The target is the ribosomal silencing factor RsfS from Bacteroidota.

Target sequence: MDKLIETIVSAIEDKKGKNIVSLDLSGFDGAICSHFVVCNADSTTQVCAIAAEIEEKVFEKLGEKVWRIEGQQNGVWVAMDYVDVVVHIFQTELRSFYKLEELWADAPLVKYEYEE

Starting minibinder sequence: MSKVEMLKEALKELDDAFKEAMDAVKNNLKLAQEFTRAMLMFIRIYDFLLKLLKEAEAAEASGLEDNQ

Predicted complex (target, then binder):
Amino acid sequence: MDKLIETIVSAIEDKKGKNIVSLDLSGFDGAICSHFVVCNADSTTQVCAIAAEIEEKVFEKLGEKVWRIEGQQNGVWVAMDYVDVVVHIFQTELRSFYKLEELWADAPLVKYEYEE
Amino acid sequence: MSKVEMLKEALKELDDAFKEAMDAVKNNLKLAQEFTRAMLMFIRIYDFLLKLLKEAEAAEASGLEDNQ
């Protein structure tokens, strides 16, 4: 679990993804997955590049293949489903519009962007 | 209304509907967790509509206009 999230975060950082957070959903009854990883980028091209880097790095380092990717063609909002972890990559304007992490405001949250 | 304009309006209405759904579930944690699957379905539909919009815009640029 921690290695998957660490690899995802590293891939996001390598492609200059912004505002990287993880949400620990494992304490909630009926949770479908244990964690979200959320980030954004200013262009749709950068969003797609982040998604591609995550898929490549996770497979190369951990041998894990993404279960499902949605939104990859346009790069406005890409979700990468690793079953226990779901990655959400937003174009910056959409992240502000949806504020997805507020749905789980009580979940433990880790911020990554400014420590590296 | 042109095909391009209809698709842009459809995307806007889809965005608005999704935000309303998020507001409806934000105080009910169980529904918010189940909403995760709906988010992937929403993203798929949004991405498909964007594809159609790009195709419609390309058709207008190449001379396949609605007013023929």

All structures here are generated by a model, and the effects on binding are predicted from them rather than measured.

The first candidate carries Q33F in the binder's second helix, where Gln33 rests against the target's Phe28 and Ala31 and hydrogen-bonds to the Ala31 backbone. Predicted binding is essentially unchanged, so the starting design stays. The ring keeps both neighbours and reaches the target's Trp104, which may just offset the lost hydrogen bond.

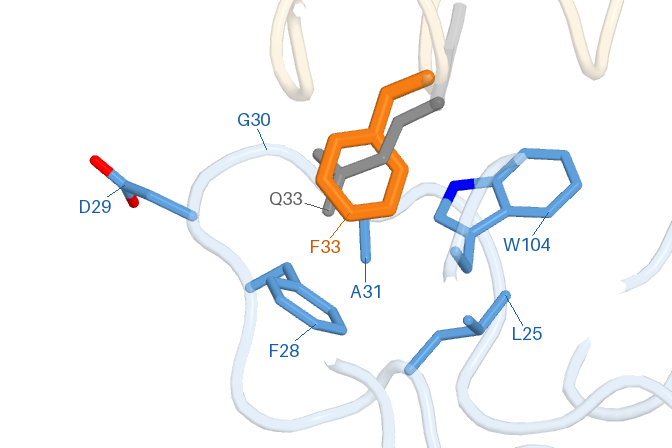
Q33F, with the old side chain in gray, the new one in orange, and target residues including Phe28, Ala31 and Trp104 in blue. Each close-up shows one of several predicted models, with close polar atoms joined by dashes; the text counts only contacts that most of the models share.

The next candidate combines M22E, K26E and L40Y. In the first helix, Met22 touches the target's Tyr98, Leu100 and Leu103, and Lys26 grazes Leu103; in the second, Leu40 meets the target's Arg68 and Glu70. The predicted effect is negative. No reliable bound structure emerges, though placing a charge against the greasy patch under Met22 is one plausible cause.

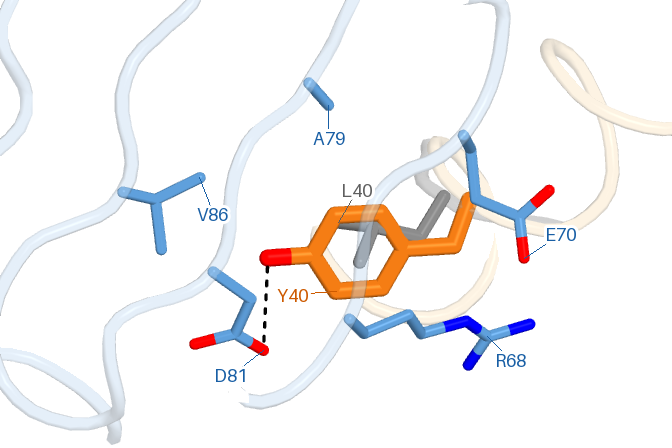
L40Y beside the target's Arg68, Glu70 and Asp81.

K19F changes a first-helix lysine that lies against the target's Phe97 and Tyr98. This candidate is predicted to bind better and becomes the best design so far. Phe19 has the same partners, and an aromatic ring probably suits them better than a flexible, charged chain.

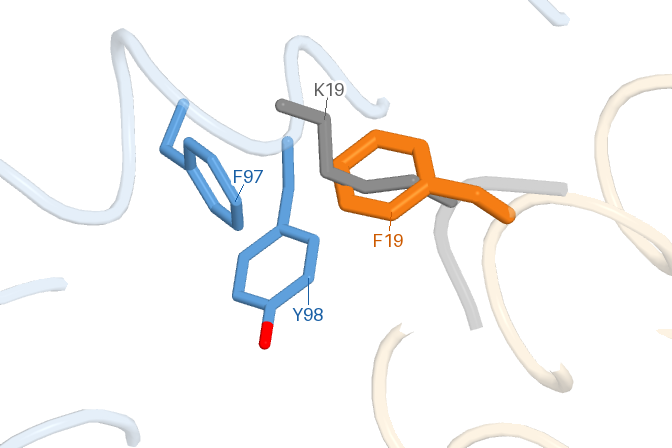
K19F beside the target's Phe97 and Tyr98.

M22Y replaces a methionine that now touches only the target's Leu103. The predicted effect is positive, and the mutation is kept. Tyr22 lies against both Leu103 and Lys99 of the target and hydrogen-bonds to the Lys99 backbone, so it seems to offer nonpolar cover and a polar anchor at once.

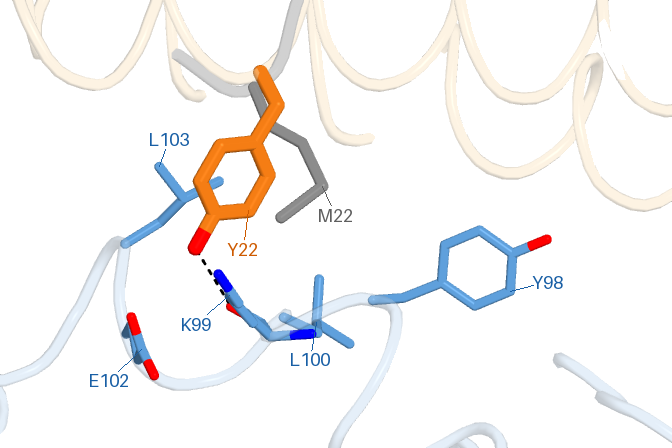
M22Y near the target's Tyr98, Lys99 and Leu103.

L40Y and F42Y come together in the second helix, where Leu40 contacts the target's Arg68 and Asp81, and Phe42 its Trp77 and Tyr98. The pair is predicted to bind worse and is dropped. Tyr40 adds the target's Glu70, Ala79 and Val86 and hydrogen-bonds to Asp81, while Tyr42 bonds to Tyr98. These added contacts do not explain the loss, although burying either hydroxyl could cost more than its bond repays.

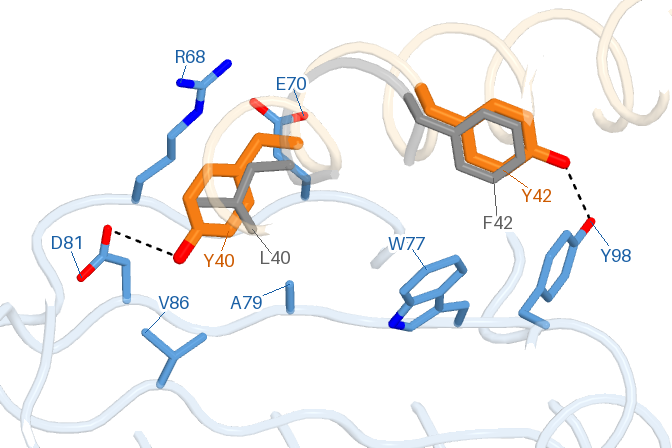
L40Y and F42Y with the target's Arg68, Trp77, Asp81 and Tyr98.

Another candidate pairs F18Y with L40F. Phe18, in the first helix, sits on the target's Trp77 and Tyr98, and Leu40 still meets its Arg68 and Asp81. Binding is predicted to be better, and both mutations carry forward. Tyr18 adds a hydrogen bond to the Tyr98 backbone, Phe40 extends onto the target's Glu70, Ala79 and Val86, and the binder's Thr36 gains a bond to the target's Trp104. Fuller coverage of the target's strands may help, but this comparison cannot separate the mutations.

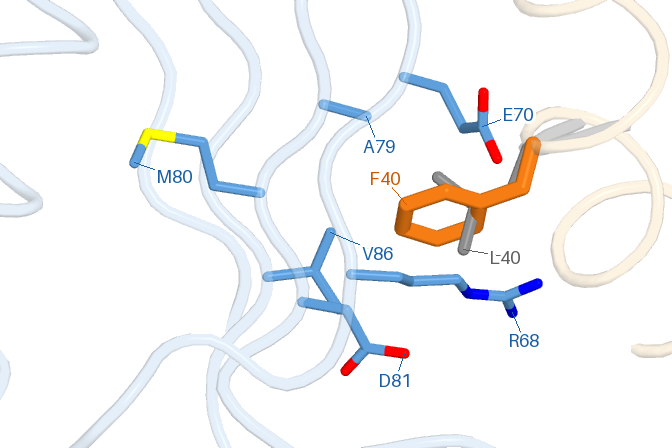
L40F among the target's Arg68, Glu70, Ala79, Asp81 and Val86.

K26H alters a lysine at the rim that only brushes the target's Leu103. The predicted effect is negative, so Lys26 stays. Histidine makes no closer contact, and the cost may be indirect: the binder's Tyr22 loses a hydrogen bond to the Leu103 backbone, and its Leu29 leaves the target's Phe28 and Trp104.

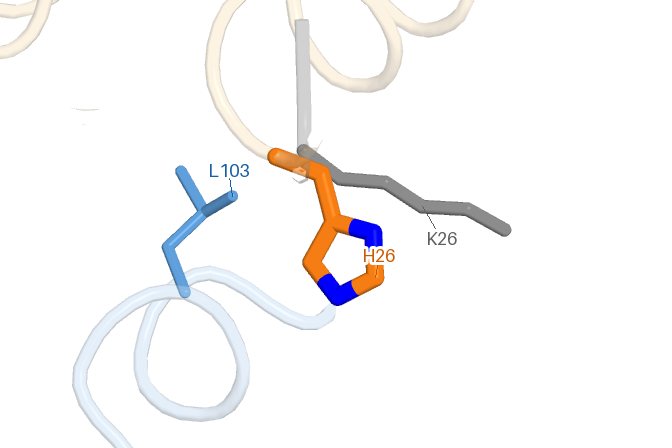
K26H near the target's Leu103.

D47H replaces a second-helix aspartate that nestles against the target loop holding Gly71, Gln73 and Asn74, with hydrogen bonds to the loop's backbone and the Asn74 side chain. This candidate is predicted to bind far worse and is set aside. It cannot be placed on the target with confidence. A bulkier, mostly neutral ring probably cannot reproduce the network that the compact carboxylate forms.

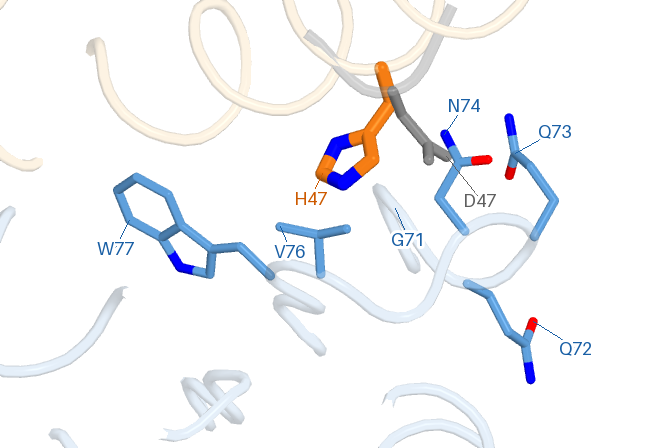
D47H beside the target's Gly71, Gln73 and Asn74.

In the middle of the second helix, M39I changes a methionine touching the target's Trp77 and Leu100. The predicted effect is positive, making this the best design so far. Ile39 retains only Trp77, so contacts alone do not account for the gain. Perhaps the stiffer side chain gives up less freedom on binding.

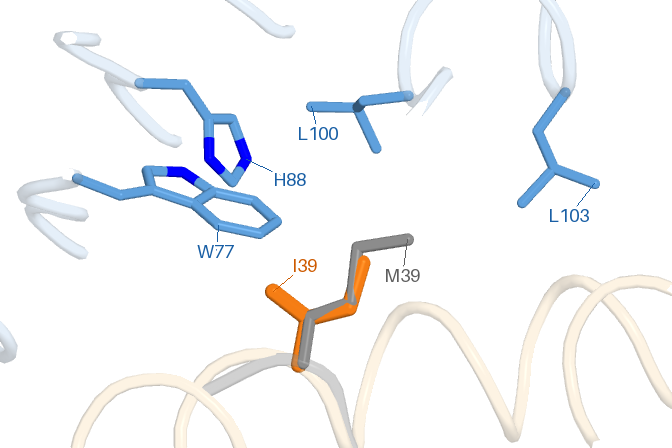
M39I with the target's Trp77, His88 and Leu100.

Y22R exchanges the tyrosine that rests on the target's Lys99 and Leu103 and hydrogen-bonds to both backbones. The predicted effect is strongly negative, and Tyr22 remains. Arginine still touches Leu103 and bonds to the target's backbone at Tyr98 and Lys99, but the binder's Gln33 and Thr36 lose hydrogen bonds. The site appears to prefer a neutral ring to a charged chain.

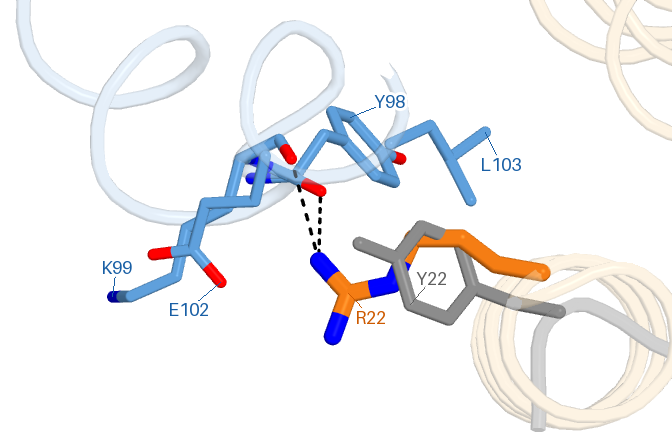
Y22R near the target's Tyr98, Lys99 and Leu103.

I39Y, F40M and L50G all fall in the second helix. Ile39 touches the target's Trp77, Phe40 covers its strands around Ala79, and Leu50 meets its Asn74 and Val76. The combination is predicted to bind much worse and is discarded. Tyr39 adds the target's Phe36 and Leu100, but Met40 covers less, Gly50 hardly reaches Asn74, and the binder's Phe42 loses its aromatic partners. Lost packing and glycine's tendency to loosen helices could both contribute.

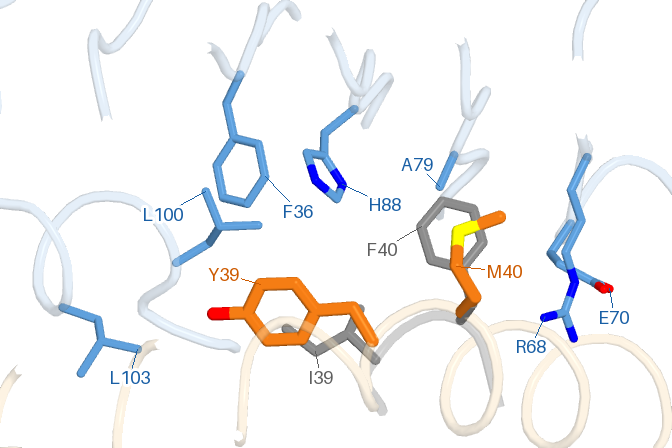
F40M and I39Y with the target's Phe36, Arg68, Glu70, Ala79 and Leu100.

Q33V comes with R44H. Gln33 now hydrogen-bonds to the target's Asp29 backbone and touches its Ile32 and Trp104, while Arg44, further along the same helix, lies against its Glu70. Predicted binding is worse, and neither is kept. His44 hydrogen-bonds to Glu70, and Val33 adds the target's Ala31 but gives up the backbone bond. Losing that bond, or the positive charge beside Glu70, may be responsible.

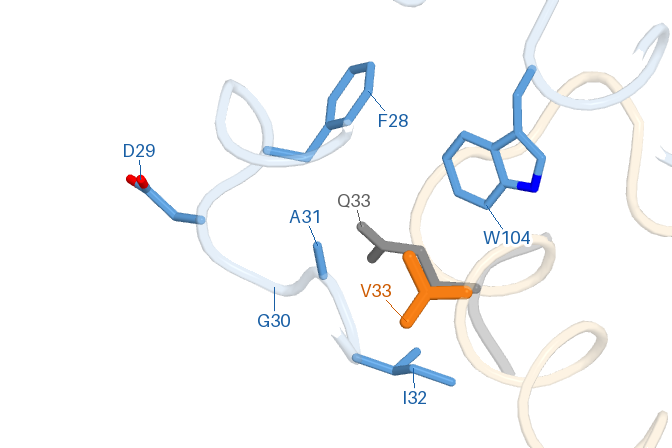
Q33V beside the target's Asp29, Ala31, Ile32 and Trp104.

Q33N shortens that same glutamine, which spans the target's Asp29, Ile32 and Trp104, by one carbon. The predicted effect is negative, so Gln33 stays. Asn33 bonds to the target's backbone at Gly30 and Ile32 instead, but no longer reaches Trp104, with which the binder's Leu29 and Thr36 also lose interactions. Reach seems to matter here alongside polarity.

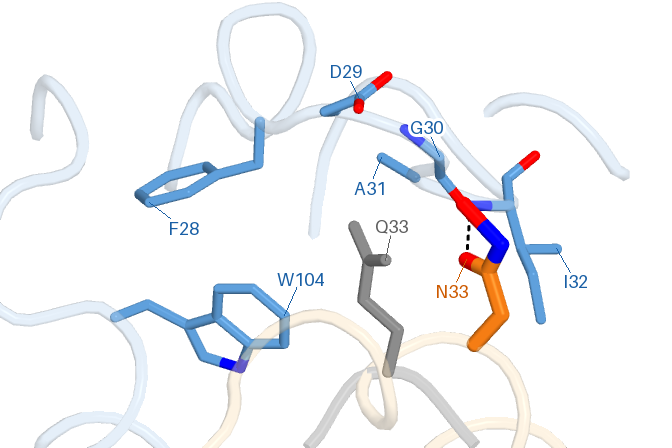
Q33N beside the target's Gly30, Ile32 and Trp104.

A32K, Y46K and K51T are spread along the second helix. Ala32 touches the target's Leu103 and Trp104, Tyr46 its Val76, and Lys51 its Gln73. This candidate is predicted to bind better, and all three mutations are retained. Each new side chain hydrogen-bonds to the target: Lys32 to the Leu103 backbone, Lys46 to Tyr98, and Thr51 to Asn74. The lysines also preserve the earlier packing, so the added bonds may explain the gain, though no single mutation can be credited.

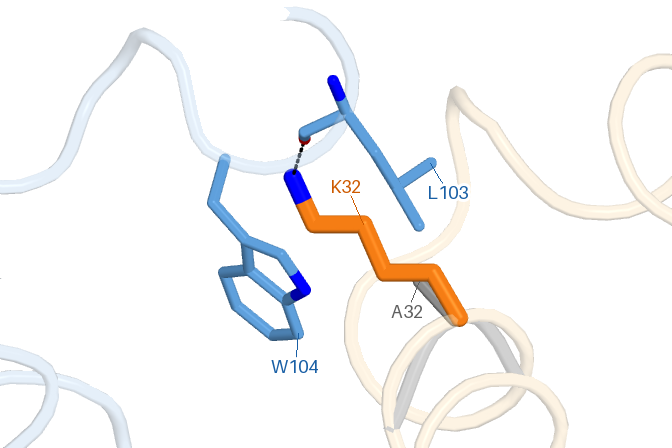
A32K beside the target's Leu103 and Trp104.

Y18K, F35H and R44F are tried together. Tyr18 sits on the target's Trp77 and Tyr98, while Phe35 and Arg44 in the second helix touch its Leu103 and Glu70, respectively. The predicted effect is large and negative, leaving the best design so far in place. Lys18 keeps its neighbours without the backbone bond, His35 nearly loses Leu103, and Phe44 stays on Glu70. The binder's Tyr22 also loses its hydrogen bonds. Trading hydrophobic rings for more polar groups likely contributes, as may removing the charge near Glu70.

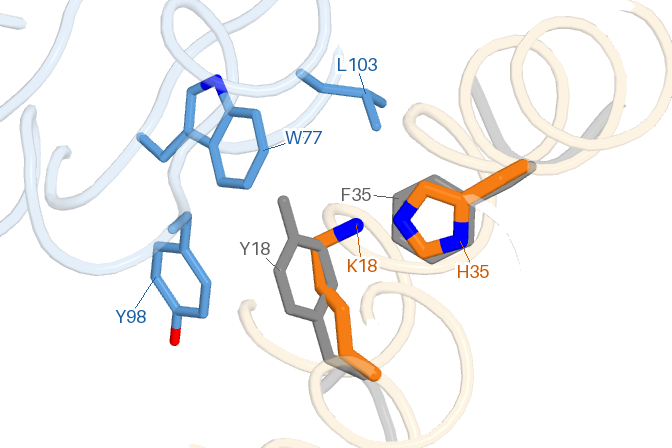
Y18K and F35H with the target's Trp77, Tyr98 and Leu103.

Y18F removes the hydroxyl through which Tyr18 bonds to the target's Tyr98 backbone. The predicted effect is about neutral, and Tyr18 is kept. Phenylalanine still lies on the target's Trp77 and Tyr98, suggesting that the ring matters more than the bond, and that L40F supplied most of the earlier gain when paired with F18Y.

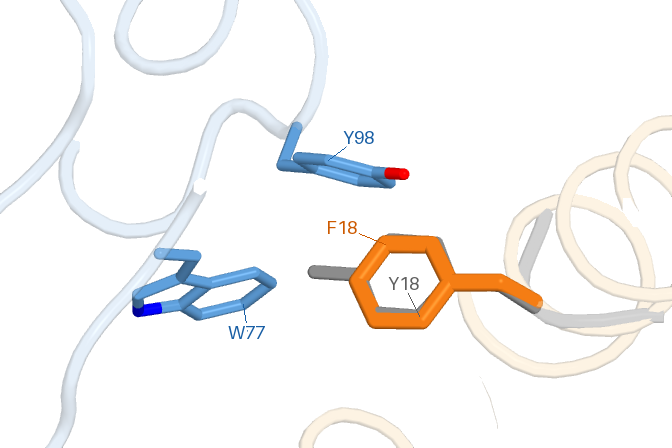
Y18F beside the target's Trp77 and Tyr98.

The best design overall carries F18Y, K19F, M22Y, A32K, M39I, L40F, Y46K and K51T. Its interface is modelled with confidence, and it is predicted to bind far better than the starting design.

Final sequence: MSKVEMLKEALKELDDAYFEAYDAVKNNLKLKQEFTRAIFMFIRIKDFLLTLLKEAEAAEASGLEDNQ

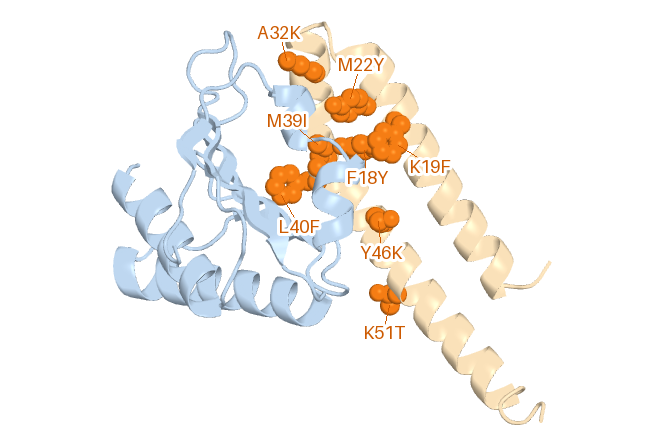
The whole final complex, with the target in pale blue, the binder in pale orange, and side chains that differ from the start as orange spheres.

Against RsfS, the predictions favor a binder with a broad aromatic face. Rings at binder positions 18, 19 and 42 cover the target's patch of Trp77, Phe97 and Tyr98, with either phenylalanine or tyrosine serving at 18. Tyr22 and Phe35 meet the target's Leu103, Phe40 spreads over its strands, and isoleucine is preferred to methionine at binder position 39.

Around that core, the predictions favor polar side chains that reach the target's backbone, notably Asp47 at its Gln73 and Asn74, and Gln33 at its Asp29 and Gly30. The binder's Lys32, Lys46 and Thr51 are favored as a group. Avoid arginine at binder position 22, histidine at 26 or 47, and asparagine at 33. Glutamate at 22, tyrosine at 40 or 42, glycine at 50, lysine at 18, histidine at 35 and replacements for Arg44 also deserve caution, although their predicted losses come only from combined mutations. Extra contacts or hydrogen bonds alone do not ensure better predicted binding.